Biochemist: The target is a bacterial DUF433 domain-containing protein.

Target sequence: MELSHIPHEQSIIHKTPGICGGYACIRNTRIPVWTLVALRKQGATEQELLKNYPDLSLDDLTTVWGYYYNNKSEIDRAITEMDN

Starting minibinder: DDGDFVRLGRRDGRPVLVFSDADPAPNPDPAQQRLLFRLKRKLRRLSRRLEAARSDAERAAIIQEARANLERMLGVFPDSEVIRRSIEAVGAQ

Here is the predicted structure of the unmutated complex.
Amino acid sequence: MELSHIPHEQSIIHKTPGICGGYACIRNTRIPVWTLVALRKQGATEQELLKNYPDLSLDDLTTVWGYYYNNKSEIDRAITEMDN
Amino acid sequence: DDGDFVRLGRRDGRPVLVFSDADPAPNPDPAQQRLLFRLKRKLRRLSRRLEAARSDAERAAIIQEARANLERMLGVFPDSEVIRRSIEAVGAQ
């Protein structure tokens, strides 16, 4: 009956209506997964990302990349909506 | 207030987006700057669509898109008070 072992990775990426346009964000920050992926695609290094978003850790970035890998169509759509 | 870079205003009885000289992101790195440019470009397209809209329902939908676009800008610059104030200023009618 003690089920306190729910994986914390599943609690790390949040979609909250009215925050970040409802896009997936890392932890309780306002930093969307799509933002970090888009910056990476445009050449930002992980070191540059951590400098610009000091609330994030390398473990957070690893989680974000894993989320993107498993949710490519969602994240790619969010990125391309900038250009509509 | 000179603290937002865009607000919802009126011209000839129609809602319009009004842009100011406030800088939403004074020190973006190059990747952030490219993202900001794309988001600003979309916001200007939404402004043109708002002026061309022919119904109140269409106008409301475009205003919602503009707010969503500003939320995306806030995602790139989460500490920007200019962007946060702009989101409020586009929603406060």

Structural biologist: The structures and binding outcomes here are all in silico predictions, not measurements.

Biochemist: The first round puts glycine in place of the binder's Asp29 and lysine in place of Arg45. What happens?

Structural biologist: The pair is computed to be neutral, so the starting design remains our template, the best so far. Loop residue 29 loses its hydrogen bond to the target's Asn52, and helix 1 residue 45 loses those to the target backbone at Asp83 and Asn84. These bonds seem dispensable.

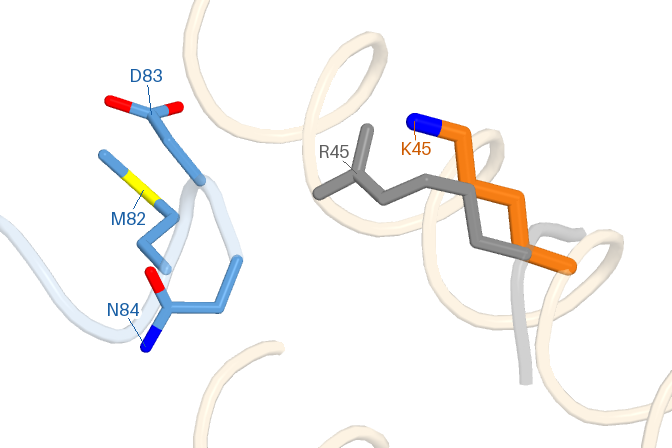
Lysine (orange) in place of Arg45 (gray), with the target's Met82, Asp83 and Asn84 in blue. The close-ups each come from a single predicted structure, whose polar contacts are dashed; the text follows the consensus of the predictions, so the two can differ.

Biochemist: What about valine in place of Leu39, in helix 1?

Structural biologist: It underperforms badly in silico, with no reliable docking. Leu39 rests against the target's Met82, which the shorter valine may struggle to reach.

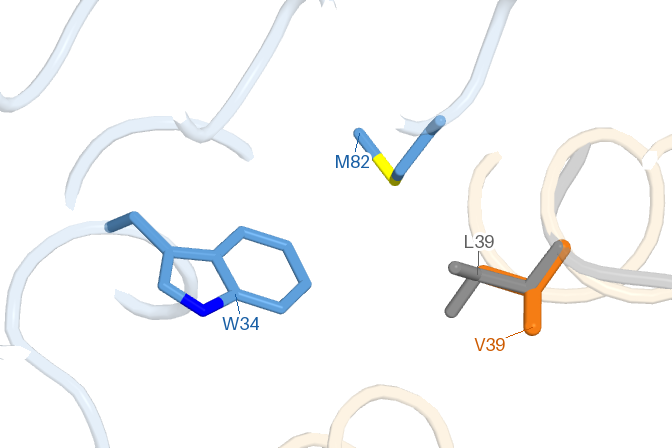
Valine in place of Leu39, with the target's Trp34 and Met82.

Biochemist: And lysine in place of Glu71, in helix 2?

Structural biologist: That is computed to be strongly unfavorable. Glu71 lies against the target's Cys20 and Gly21 and hydrogen-bonds to the Cys20 backbone. With lysine the binder's placement is uncertain, perhaps because this target loop suits a hydrogen-bond acceptor.

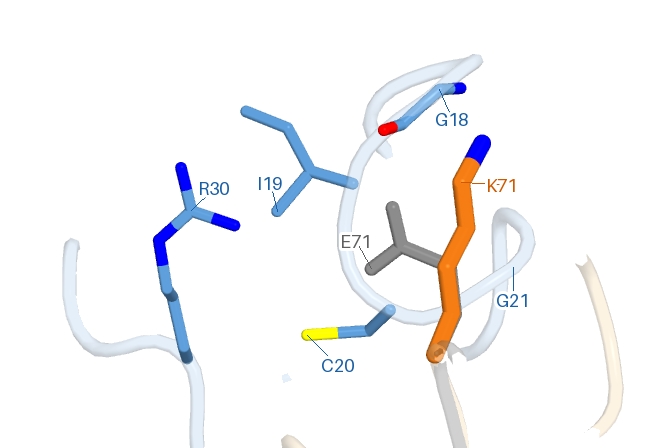
Lysine in place of Glu71, with the target's Cys20, Gly21 and Arg30.

Biochemist: How does histidine in place of Lys42 fare?

Structural biologist: It underperforms by a wide margin in silico, and no convincing complex emerges. From helix 1, Lys42 hydrogen-bonds to the backbone of the target's Glu81 and leans on Met82. A shorter, stiffer histidine probably cannot do both.

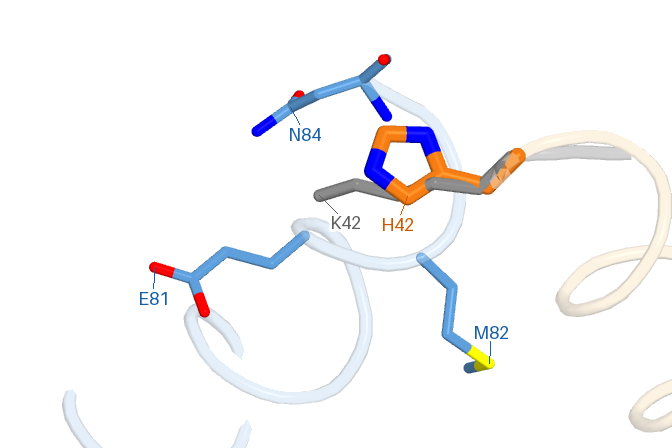
Histidine in place of Lys42, with the target's Glu81, Met82 and Asn84.

Biochemist: Then glutamate in place of Lys42, with alanine in place of Gly75?

Structural biologist: Together they are computed to be very unfavorable, leaving the docking unresolved. Glutamate could repel the target's Glu81, while alanine could crowd the spot where Gly75, in helix 2, skims the target's Pro32, Thr35 and Tyr53. Either or both may be responsible.

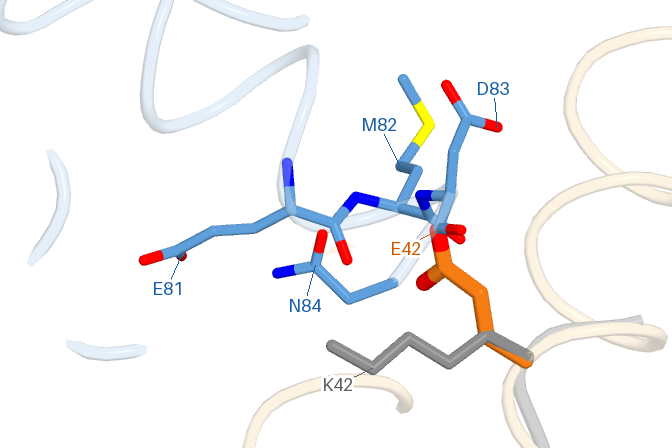
Glutamate in place of Lys42, with the target's Glu81, Met82 and Asp83.

Biochemist: What does valine in place of Arg72 do?

Structural biologist: In silico it underperforms severely, with no dependable binding mode. Arg72 stretches from helix 2 across the target's Tyr23, Trp34 and Glu81 and bonds to the Ala78 backbone. Valine is presumably too small to cover that surface.

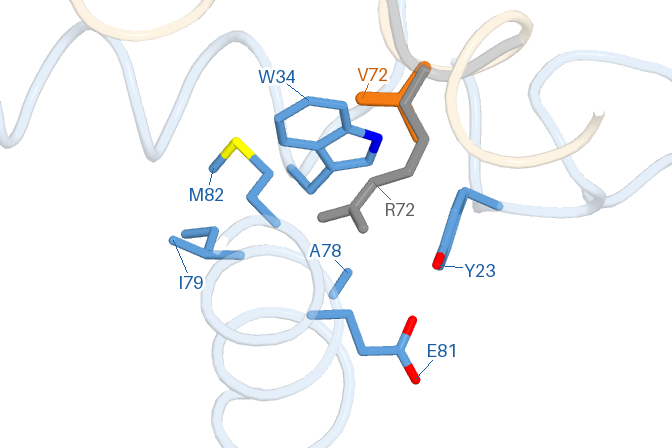
Valine in place of Arg72, with the target's Tyr23, Trp34, Ala78 and Glu81.

Biochemist: And serine in place of Asp29?

Structural biologist: It outperforms the starting design in silico and becomes the template. Serine only brushes the target's Asn52, where aspartate made a hydrogen bond, and the binder's Arg84 no longer sits near the like-charged target Arg30. The local contacts don't explain the gain.

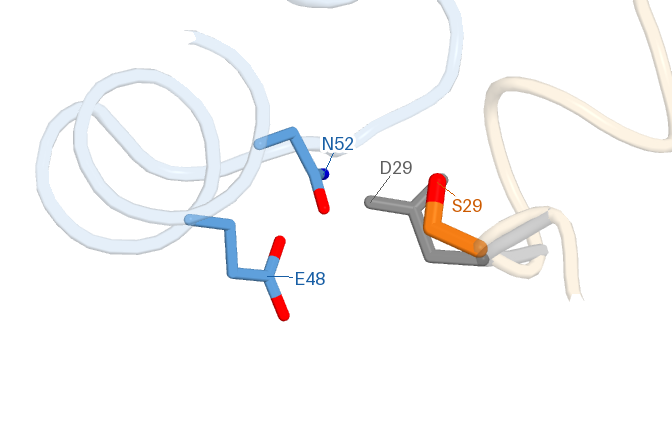
Serine in place of Asp29, with the target's Glu48 and Asn52.

Biochemist: On that template, how is tyrosine in place of Val76?

Structural biologist: The substitution is computed to be highly unfavorable, with no credible fit. Val76, in helix 2, nestles against the target's Thr35 while its backbone bonds to the target's Tyr53. A bulky ring may force the surfaces apart.

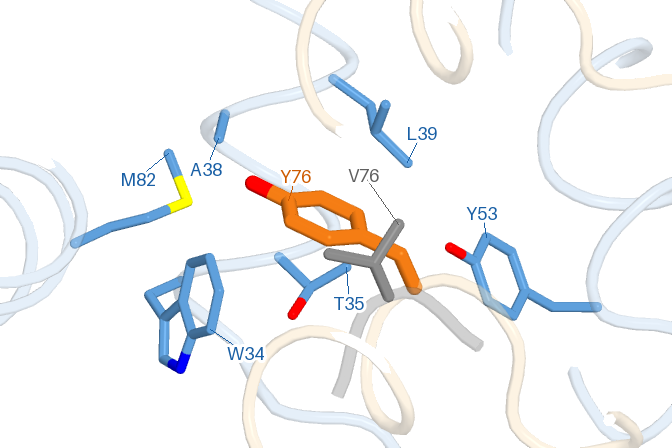
Tyrosine in place of Val76, with the target's Trp34, Thr35 and Tyr53.

Biochemist: What about valine in place of Gln32, in helix 1?

Structural biologist: It underperforms in silico. A hydrogen bond to the target's Tyr53 gives way to nonpolar contact with the target's Leu39. The binder's Ser29 gains a bond to Asn52 opposite, and bonds to the target's Gln42 rearrange, apparently without making up the loss.

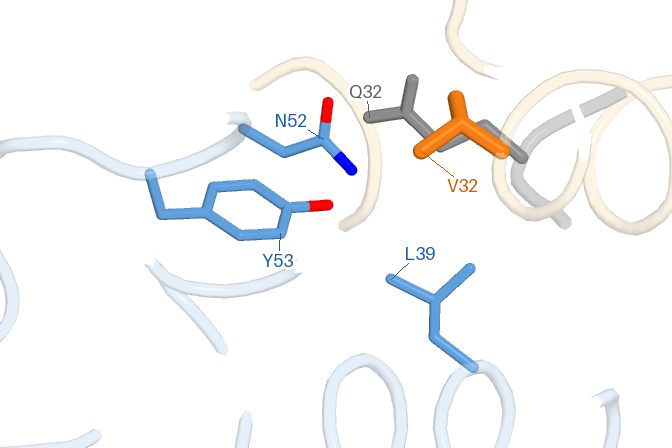
Valine in place of Gln32, with the target's Leu39, Asn52 and Tyr53.

Biochemist: Next comes proline in place of Gln32, with aspartate in place of Glu71.

Structural biologist: That round is computed to be sharply unfavorable. Proline also trades the bond to the target's Tyr53 for contact with its Leu39, while residue 71 shifts from the target's Gly21 to Cys20. The binder's Arg34 and Lys42 lose their packing against Gln42 and Met82, respectively. The two substitutions' effects can't be separated.

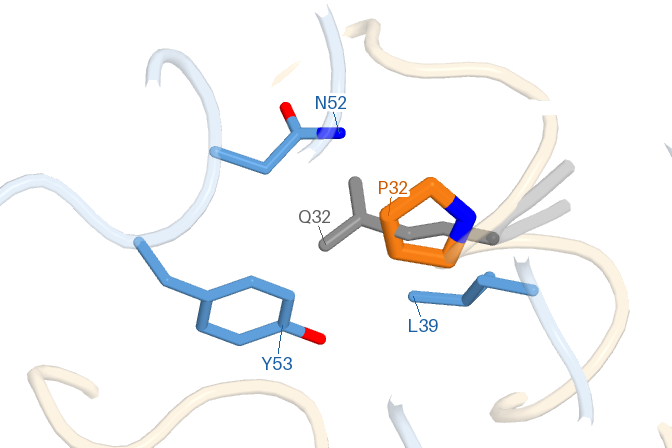
Proline in place of Gln32, with the target's Leu39, Asn52 and Tyr53.

Biochemist: And leucine in place of Arg38, in helix 1?

Structural biologist: It underperforms heavily in silico, and the binder has no well-defined position. Arg38 forms a salt bridge with the target's Asp83, which uncharged leucine cannot supply, so that pairing looks important.

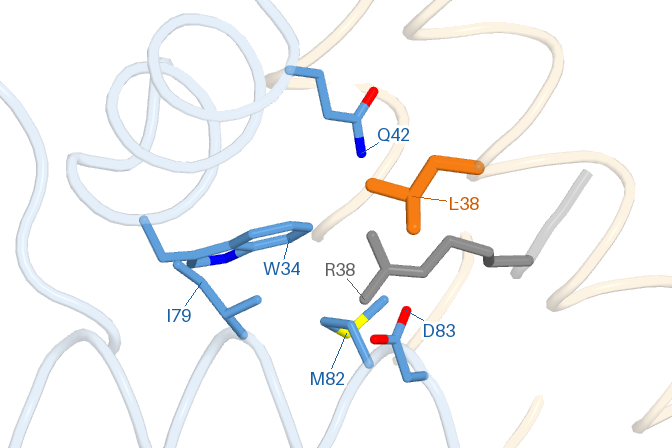
Leucine in place of Arg38, with the target's Gln42, Met82 and Asp83.

Biochemist: How about methionine in place of Arg72?

Structural biologist: This is computed to be favorable, and it joins Ser29 in the template. Arginine's hydrogen bond to the target's Tyr23 and salt bridge to Glu81 go, but methionine keeps contact with Tyr23 and Trp34 and adds Met82. The binder's Lys42 now pairs with Glu81, and its Val76 meets Trp34. A long, flexible, nonpolar chain seems to suit this hydrophobic patch.

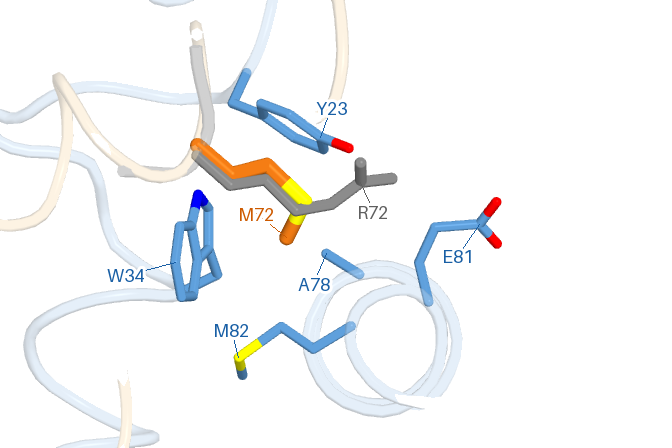
Methionine in place of Arg72, with the target's Tyr23, Trp34, Glu81 and Met82.

Biochemist: What of proline in place of Asp4, plus arginine in place of Phe37?

Structural biologist: They perform about level with the template in silico and aren't kept. Neither position, in a loop and helix 1 respectively, steadily touches the target before or after.

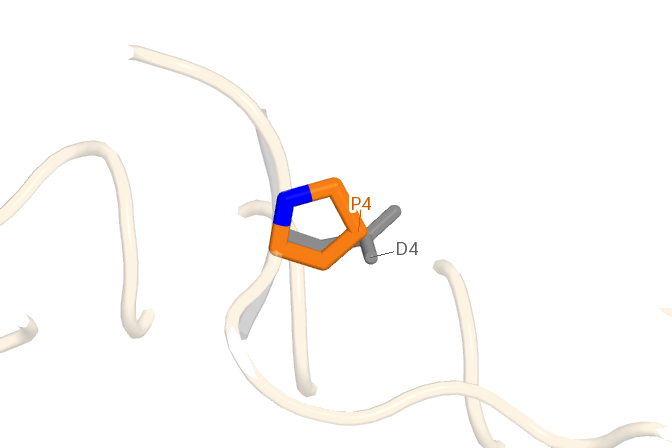
Proline in place of Asp4, with no target residue near enough to draw.

Biochemist: And tryptophan in place of Ala31, with methionine in place of Val76?

Structural biologist: The combination greatly underperforms in silico, giving no trustworthy complex. Ala31, in helix 1, grazes the target's Leu39, Gln42 and Ala44, while Val76 fits against the target's Trp34 and Thr35. Both replacements are larger, so crowding at either site is plausible.

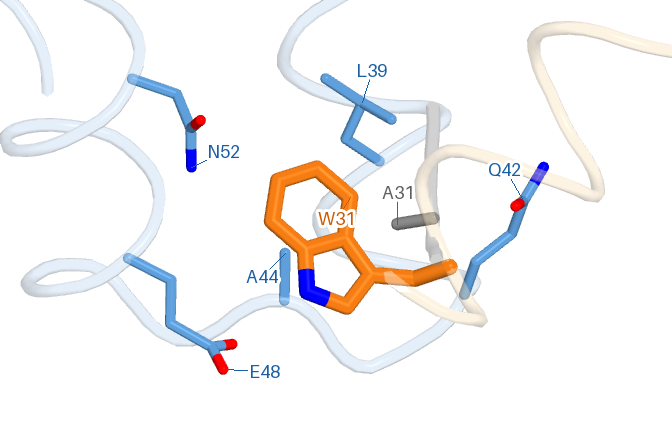
Tryptophan in place of Ala31, with the target's Leu39, Gln42 and Ala44.

Biochemist: What follows from arginine in place of Ala22 and histidine in place of Ala31?

Structural biologist: The pair outperforms the template in silico, and both are carried forward. Loop residue 22 has no stable target contact either way. His31 settles against the target's Gln42, Gly43 and Ala44, bonding to Gln42 through backbone and side chain, while the binder's Arg34 gives up its bonds there. Histidine is the likelier contributor, though no round isolates it.

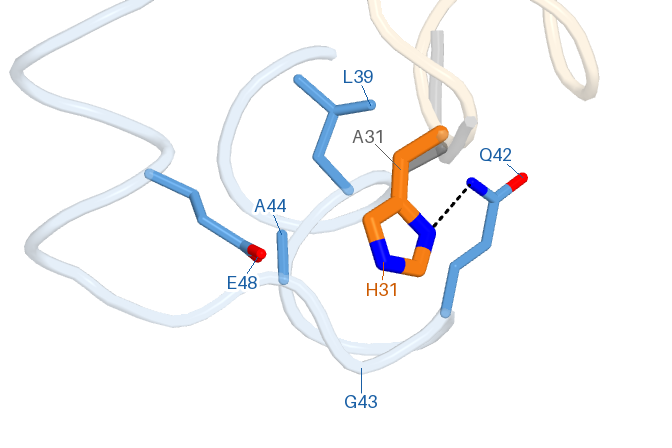
Histidine in place of Ala31, with the target's Gln42, Gly43 and Ala44.

Biochemist: Suppose arginine returns in place of Met72?

Structural biologist: The reversal is computed to be unfavorable, so methionine stays. Arginine regains its polar links to the target's Tyr23 and Glu81 but loses Met82, and the binder's Lys42 loses its salt bridge to Glu81. The two positive residues may compete for one partner.

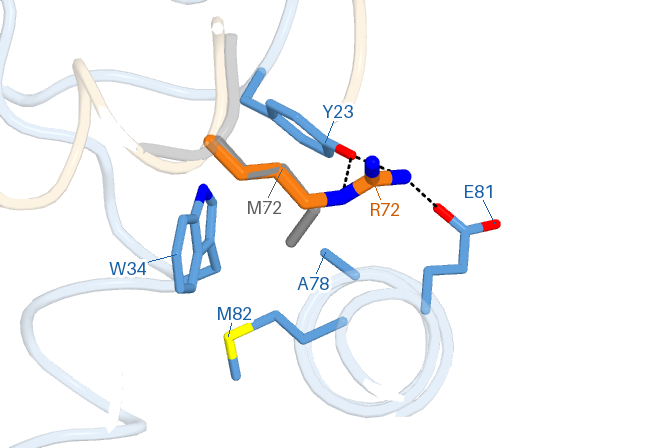
Arginine in place of Met72, with the target's Tyr23, Trp34, Glu81 and Met82.

Biochemist: And isoleucine in place of the binder's Leu39, with serine in place of Glu71?

Structural biologist: They underperform drastically in silico, and the binding geometry becomes unclear. In the template, Leu39 touches the target's Met82 and Glu71 its Gly21. Altered branching or shorter reach could each disturb the fit.

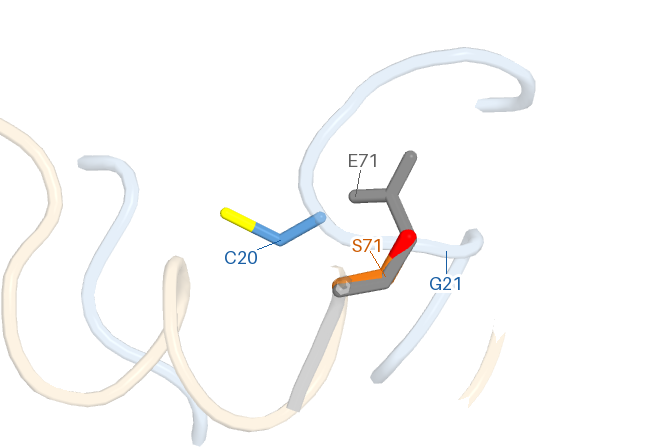
Serine in place of Glu71, with the target's Cys20 and Gly21.

Biochemist: Which design ranks highest overall?

Structural biologist: The one carrying Arg22, Ser29, His31 and Met72. It far outperforms the start in silico, with a confidently predicted interface.

Its sequence: DDGDFVRLGRRDGRPVLVFSDRDPAPNPSPHQQRLLFRLKRKLRRLSRRLEAARSDAERAAIIQEARANLEMMLGVFPDSEVIRRSIEAVGAQ

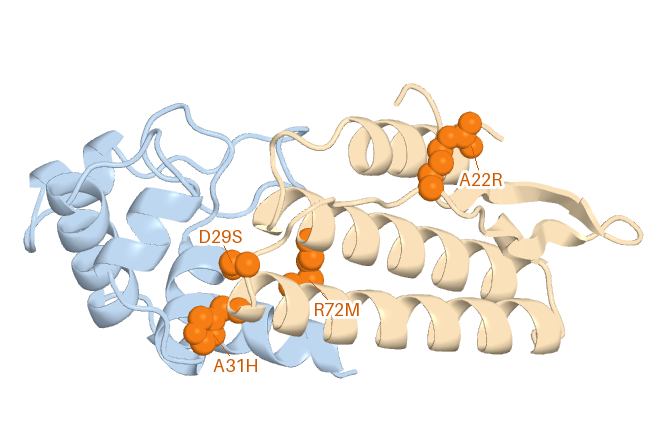
The whole final complex, with the target pale blue, the binder pale orange and side chains that differ from the start as orange spheres.

Biochemist: So what does this target want from a binder?

Structural biologist: On binder helix 1, the predictions favor long, positive side chains facing the target's acids: Arg38 and Arg41 toward Asp83, and Lys42 toward Glu81. Leucines at 35 and 39 cover the target's Met82, while His31 and Gln32 offer hydrogen bonds to its Gln42 and Tyr53. In the preceding loop, serine is preferred to aspartate at 29.

On helix 2, they favor methionine at 72 against the target's Tyr23, Trp34 and Met82, glutamate at 71 beside its Gly21, and compact residues at 75 and 76, although Gly75 is never varied alone. They argue against shortening 39 or 72, removing the positive charge at 38 or 42, reversing the charge at 71, making 32 nonpolar, or putting a bulky ring at 76.